# A nanobody against the mannose PTS component EIIAB

The surface this nanobody covers is a largely hydrophobic patch, formed by two helical stretches and an adjoining loop, with polar side chains at its rim. It belongs to the mannose-specific EIIAB component of the phosphotransferase system (PTS) from Bacillota, and the sequence may represent just one domain.

Target sequence: MKKILIATHGNLASGAKSTLEFLVGNIVDITCIDAYVDPDENLIDILENYFSKIDADDEVIVFTDIKGGSVNQKIIQYIMKPNIFLITGFNLPILLELAIMDKKITVENLEEMIDICKNQLELIKIDMKRESDDDFLE

Starting nanobody: EVQLVESGGGQVETGGSLRLSCQASGSVSEIKYMAWFRQRPGKEREFVATIFSAIGYTTYGSSVKGRFTISRDNAKSTVYLQMNSLKPEDTAVYYCYAQMQNSDSWGQGTQVTVSS

Predicted structure:
């Protein structure tokens, strides 16, 4: 079964889950971890509990906010298993694509999808005709 | 509840084009996204293309990317699949699909046959 874990510093994870479900409906098992929001929560214990329930037949895609951040660092140990995949620095396009993906997850198809989705982070420019000081023959 | 009616299927030569239509009716404001799937002879149903209602973002299966285009007309509650550069392996029953918050709907399918 496909499962998605979103784990971030602060409430980005729950916001991302909320937005994703708003856009696609309730089509995939999504767990979010808003790390360090509740001072009584232990992130390592939450992660151990989550991954202890993962079966060998599950496909787990884990999204973290910042490469090398403490959340990302604590999750790295779990990608030793071949059915667990870790993507960091996510944007909304990669969440959408992987939520609706209808085929087996492989490193190859994840890398292809990441290449497509990272190009959605771009500076939007307006291509306006502009007057130039050199263009006074108009 | 959402009902989907496909049209535009038929027979075409290799290299030809067809345009499929899917008109949605009923609770169409509840649709999160619409998609096309296809089932080739003897194969499992496979993903073709998706368009998300709120944001218009589109996605494509790798076998059709660059040849097929999904689009929509919100005023008509209709989604289209423009199929160009058709190949014999595109021969399939094409199904329209709509996803709502907690439910989905399928059309009855339309046959596309691409002859050599």
């Amino acid at each position: 079964m496909k499962k998605i874990l979103i784990a971030t510093h602060g409430n980005l994870a729950s916001g991302a889950k909320s937005t994703l479900e708003f856009l696609v409906g309730n089509i995939v098992d999504i767990t979010c971890i808003d790390a360090y929001v509740d001072p009584d929560e232990n992130l390592i214990d939450i992660l151990e509990n989550y991954f202890s329930k993962i079966d060998a037949d599950d496909e787990v895609i884990v999204f973290t906010d910042i490469k090398g951040g403490s959340v990302n660092q604590k999750i790295i140990q779990y990608i030793m298993k071949p059915n667990i995949f870790l993507i960091t620095g996510f944007n909304l396009p990669i969440l959408l694509e992987l939520a609706i993906m209808d085929k087996k997850i492989t490193v190859e198809n994840l890398e292809e999808m990441i290449d497509i989705c990272k190009n959605q982070l771009e500076l939007i420019k307006i291509d306006m005709k502009r007057e130039s000081d050199d263009d006074f023959l108009e | 509840e959402v009902q989907l009616v496909e049209s535009g299927g038929g027979q075409v030569e290799t290299g030809g084009s067809l345009r499929l239509s899917c008109q949605a009716s009923g609770s169409v404001s509840e649709i999160k996204y619409m998609a096309w799937f296809r089932q080739r002879p003897g194969k499992e149903r496979e993903f073709v293309a998706t368009i998300f209602s709120a944001i218009g973002y589109t996605t494509y299966g790798s076998s059709v990317k660059g040849r097929f285009t999904i689009s929509r007309d919100n005023a008509k509650s209709t989604v289209y699949l423009q199929m160009n550069s058709l190949k014999p392996e595109d021969t399939a029953v094409y199904y329209c699909y709509a996803q709502m918050q907690n439910s989905d709907s399928w059309g009855q399918g339309t046959q596309v046959t691409v002859s050599s």

All structures here are modelled, and every effect on binding is a computational judgement of the interface, not a measurement. Residues are numbered sequentially along each chain, without an antibody numbering scheme. Each candidate is built from the current lead and compared with it.

## Y33E, I55K and Y57K

The binder's Tyr33, in CDR1, rests on the target's Val24 and Ile100. In CDR2, Ile55 touches the target's Leu23, while Tyr57 lies against Pro93 and Glu97 and hydrogen-bonds to the latter. The predicted consequence of these changes is greatly weakened binding. No reliable pose emerges, probably because three charges replace side chains that covered nonpolar surface.

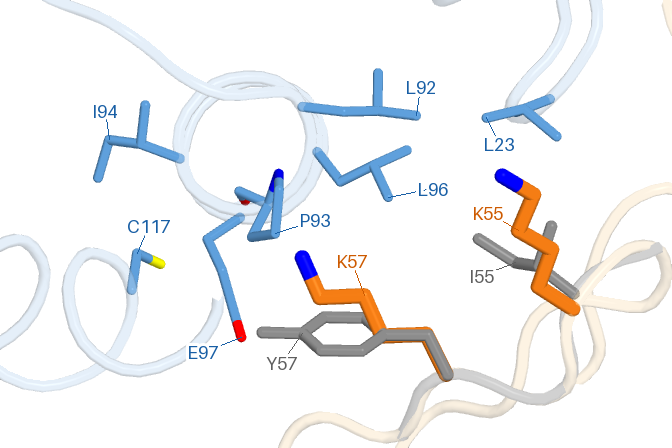
Y57K and I55K laid onto the earlier pose near the target's Leu23, Pro93 and Glu97, with old side chains gray, new ones orange and target residues blue. Here and below, any dashes link polar atoms that lie close in one sampled model; the discussion ignores those that don't recur across predictions.

## Y33R, F52Y and Y57W

This candidate alters the same two tyrosines and CDR2's Phe52, which sits on the target's Val24, Leu96 and Ile100. With these changes, the binder is predicted to hold the target far less firmly. Its placement becomes uncertain. Charge at 33, a hydroxyl at 52 or bulk at 57 could each be responsible.

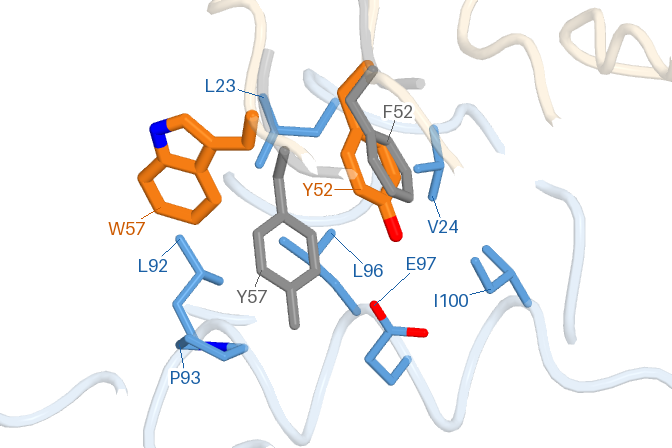
Y57W and F52Y near the target's Val24, Leu96, Glu97 and Ile100.

## T50D and N102S

The binder's Thr50, in CDR2, touches the target's Ile100, and Asn102, in CDR3, hydrogen-bonds to the target's Asn26. If tested, this pair should come out far behind the current lead. The model finds no convincing arrangement. Aspartate is probably costly to bury beside isoleucine, and serine may be too short to keep the bond.

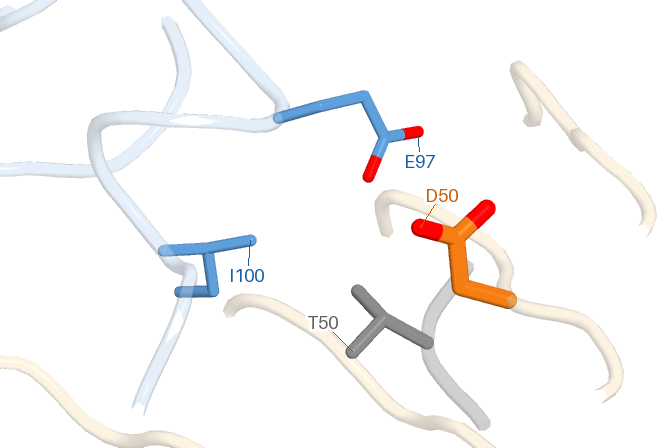
T50D beside the target's Glu97 and Ile100.

## F52Y and T59A

Phe52 covers the hydrophobic patch, while Thr59, also in CDR2, leans on the target's Glu97. Were the binder to take on both changes, the expected result would be a large loss of binding. The pose is again unresolved. A hydroxyl among nonpolar groups and a shortened side chain at 59 are both plausible causes.

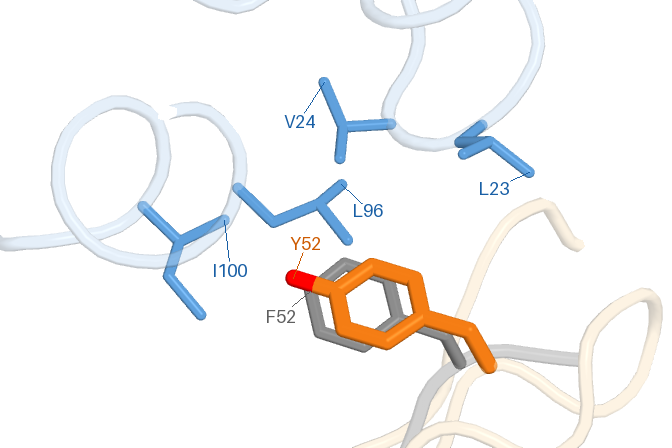
F52Y among the target's Leu23, Val24, Leu96 and Ile100.

## Q99I

The binder's Gln99, in CDR3, lies against the target's Ile27. The computed consequence of Q99I is much weaker binding. There is no dependable pose, and the contacts don't explain why a hydrophobic residue fares badly here. Isoleucine's branching near the backbone may disturb the loop.

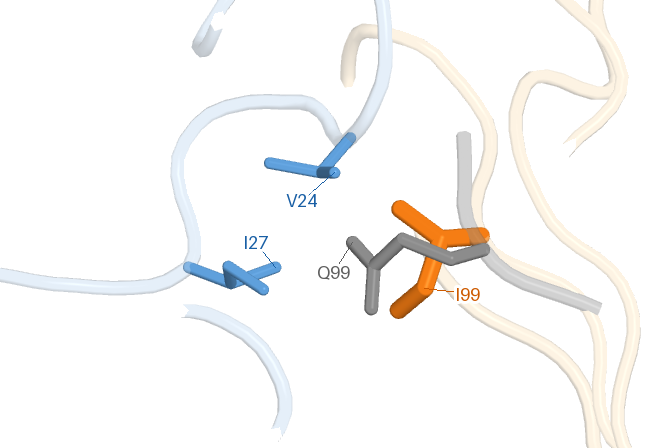
Q99I laid onto the earlier pose beside the target's Val24 and Ile27.

## Y33L

Here only Tyr33, over the target's Val24 and Ile100, is replaced. With leucine, the binder is expected to grip far less firmly. The model cannot place it with confidence, which suggests that hydrophobicity is not enough and that the ring's breadth or reach matters.

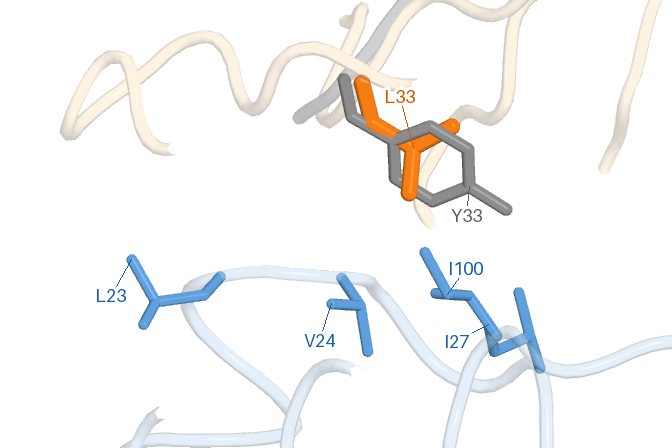
Y33L near the target's Val24, Ile27 and Ile100.

## Y57H

The binder's Tyr57 contacts the target's Pro93 and donates a hydrogen bond to Glu97. In a test, Y57H should fall behind the current lead. Histidine only grazes the target's Leu96 and Glu97, and a new contact between the binder's Phe37 and the target's Asp102 does not compensate. The smaller ring probably cannot span the gap.

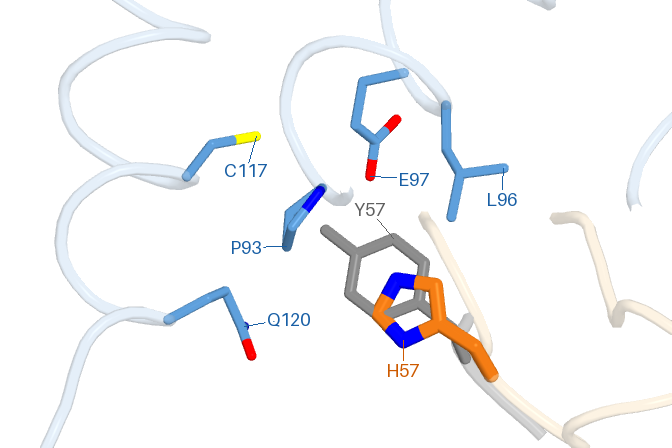
Y57H near the target's Pro93, Leu96 and Glu97.

## E30K and Y33W

In CDR1, Glu30 makes no lasting contact, while Tyr33 rests on the target's Val24 and Ile100. Were the binder to adopt these changes, the predicted result would be improved binding. Trp33 keeps both contacts, adds the target's Ile27 and hydrogen-bonds to the Val24 backbone. The broad indole and its NH are the likelier explanation, although Lys30, still out of contact, could help through its charge. This candidate becomes the current lead.

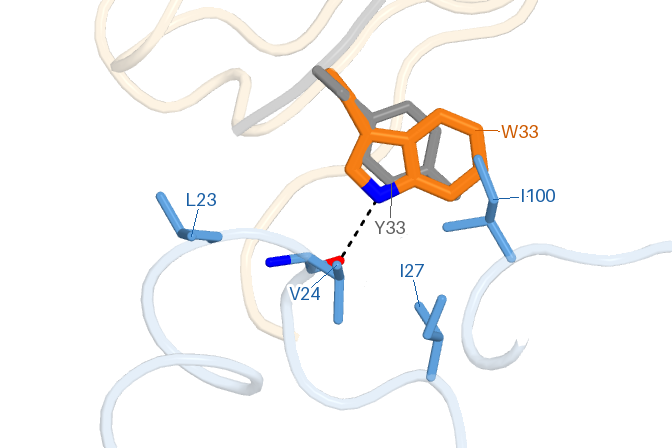
Y33W beside the target's Val24, Ile27 and Ile100.

## W33T, Y57F and T59S

The binder's Trp33 spans the target's Val24, Ile27 and Ile100, Tyr57 now touches Leu96 and bonds to Glu97, and Thr59 also meets Glu97. The modelled consequence of these changes is sharply weakened binding. No trustworthy pose remains. Removing an indole, a hydroxyl and a methyl together probably strips away too much packing and hydrogen bonding.

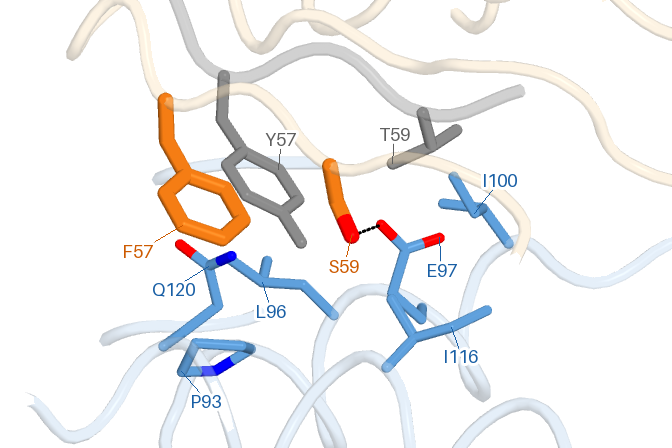
Y57F and T59S near the target's Pro93, Leu96, Glu97 and Ile100.

## S53I

The binder's Ser53, in CDR2, has no persistent contact with the target. With S53I, the binder is predicted to hold on more firmly. Isoleucine makes no steady contact either, but Tyr57 gains one with the target's Gln120. The effect is presumably indirect, perhaps through the loop's shape. The change is carried forward.

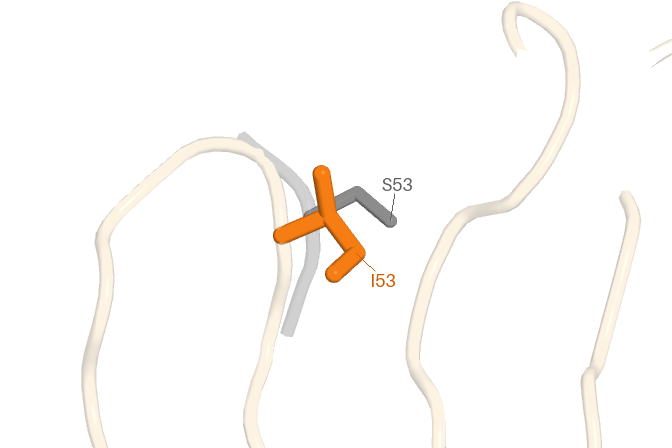
S53I, with no target residue close enough to be drawn.

## I55F and Y57W

The binder's Ile55 touches the target's Leu23, and Tyr57 contacts Pro93 and Gln120 while bonding to Glu97. If tested, this candidate should trail the current lead by a wide margin. Its position on the target is undetermined. Two larger rings may crowd the interface, and tryptophan cannot put a donor where tyrosine's hydroxyl was.

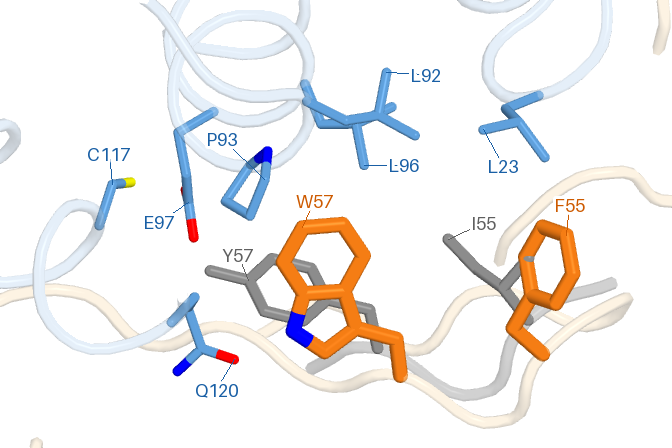
Y57W and I55F near the target's Leu23, Pro93, Glu97 and Gln120.

## K32Y and F52Y

CDR1's Lys32 touches the target's Phe22 and Val24 and hydrogen-bonds to the Phe22 backbone, while Phe52 covers Val24, Leu96 and Ile100. Making both tyrosine would bring a large predicted loss of binding.

Tyr32 spreads over the target's Phe22 through Gly25 but lacks the backbone bond. Tyr52 bonds to the target's Leu96 backbone and leaves Ile100. Elsewhere, the binder's Tyr57 loses its Glu97 bond and Gln120 contact, and Gln101 loses a bond to the target's Glu21 backbone. The new rings seem to shift the binder at the expense of established interactions.

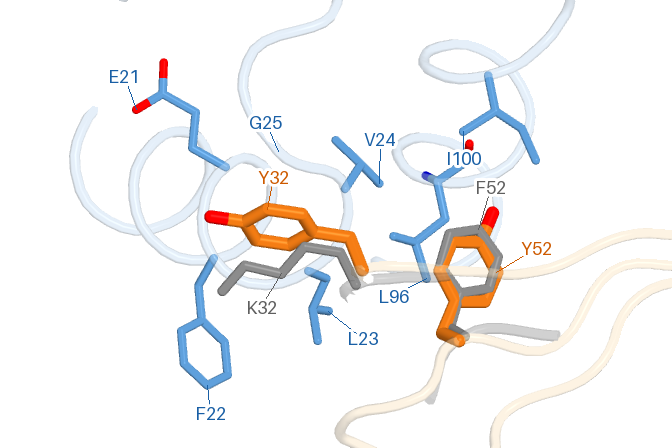
K32Y and F52Y near the target's Phe22, Val24, Leu96 and Ile100.

## F52L and Q101T

Alongside Phe52, this candidate changes CDR3's Gln101, which hydrogen-bonds to the target's Glu21 backbone and holds Asn26 through packing and two hydrogen bonds. The expected consequence is much weaker binding.

Thr101 keeps only the backbone-to-backbone bond with Asn26. Both Leu52 and Trp33 miss the target's Ile100, and Tyr57 no longer rests on Pro93 or Gln120. New bonds from Tyr57 to the target's Gln120 and from Thr59 to Glu97 apparently cannot offset the lost reach of the shorter replacements.

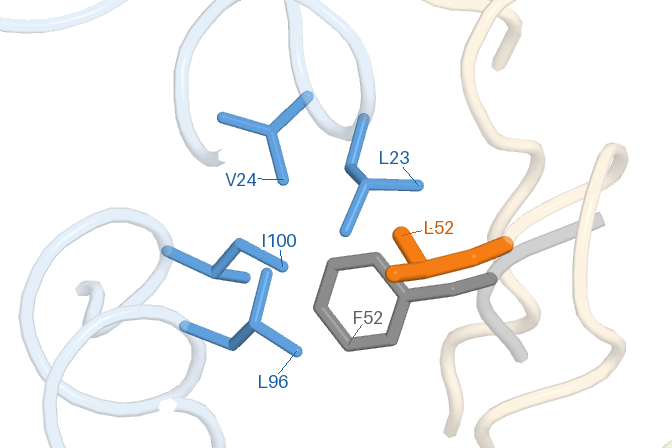
F52L among the target's Leu23, Val24, Leu96 and Ile100.

## A54L, I55V and T59V

In CDR2, Ala54 just brushes the target's Leu23, Ile55 rests against it, and Thr59 meets Glu97. With these changes, the binder is computed to hold the target more firmly. Leu54 covers the target's Phe22 and Leu23, Val55 retains Leu23, and Val59 touches Ile100 as well as Glu97. Wider nonpolar coverage is the likely reason, though no single change can be credited. All three enter the current lead.

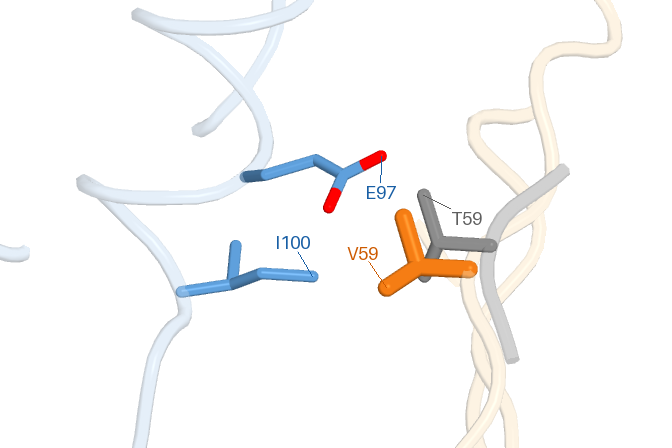
T59V beside the target's Glu97 and Ile100.

## T50F and Y57D

The binder's Thr50 touches the target's Ile100, while Tyr57 now lies against Pro93, Leu96, Glu97 and Gln120, still bonding to Glu97. Put to the test, this pair should finish far behind the current lead. The model settles on no clear pose. Aspartate probably repels Glu97, and phenylalanine may be too large for position 50.

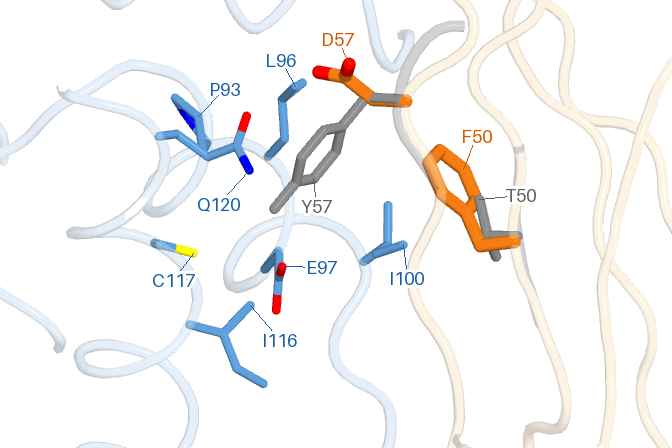
Y57D and T50F laid onto the earlier pose near the target's Pro93, Glu97, Ile100 and Gln120.

## F52I and L54H

The binder's Phe52 bridges the target's Val24, Leu96 and Ile100, and Leu54 covers Phe22 and Leu23. Were the binder to take on these changes, the predicted result would be a loss of binding. Ile52 trades Val24 for Leu23, His54 only skims Phe22 and Leu23, and Tyr57 loses the target's Gln120. Both replacements appear to fit this nonpolar surface less closely.

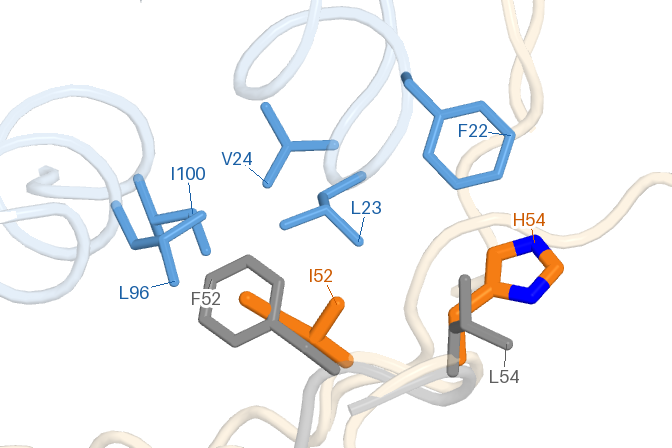
F52I and L54H near the target's Phe22, Leu23, Val24, Leu96 and Ile100.

## What this target wants from a binder

The best design carries E30K, Y33W, S53I, A54L, I55V and T59V. It has a confidently modelled interface and is predicted to bind far better than the starting nanobody.

Final nanobody: EVQLVESGGGQVETGGSLRLSCQASGSVSKIKWMAWFRQRPGKEREFVATIFILVGYTVYGSSVKGRFTISRDNAKSTVYLQMNSLKPEDTAVYYCYAQMQNSDSWGQGTQVTVSS

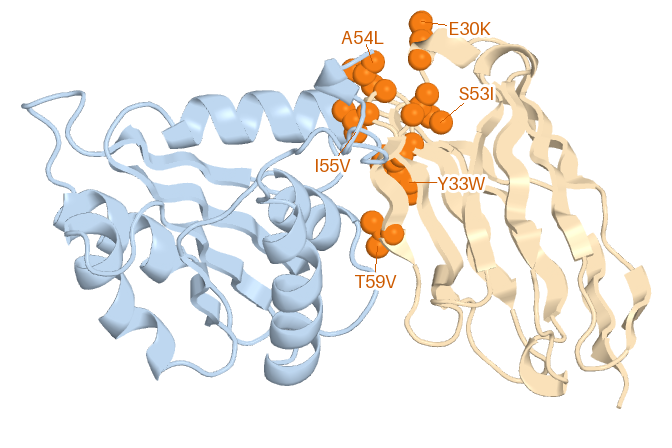
The whole final complex, with the target pale blue, the binder pale orange and side chains that differ from the start as orange spheres.

The predictions favor aromatic cover for the target's Val24, Ile27, Leu96 and Ile100, supplied by tryptophan at binder position 33 and phenylalanine at 52, with a compact threonine at 50. Around these, they favor aliphatic side chains: Leu54 and Val55 toward the target's Phe22 and Leu23, Val59 toward Ile100, and Ile53, which seems to act indirectly.

At the rim, they favor keeping the binder's Tyr57, whose ring meets the target's Pro93 and Leu96 while its hydroxyl reaches Glu97. Lys32 bonds to the target's Phe22 backbone, Gln99 lies on Ile27, and Gln101 and Asn102 secure Asn26.

They argue against charges on the hydrophobic patch, smaller residues at 33 or 57, isoleucine at 99, and extra rings that displace hydrogen bonds. Every replacement of Phe52 also fares worse, though always alongside other changes, so that warning is less certain.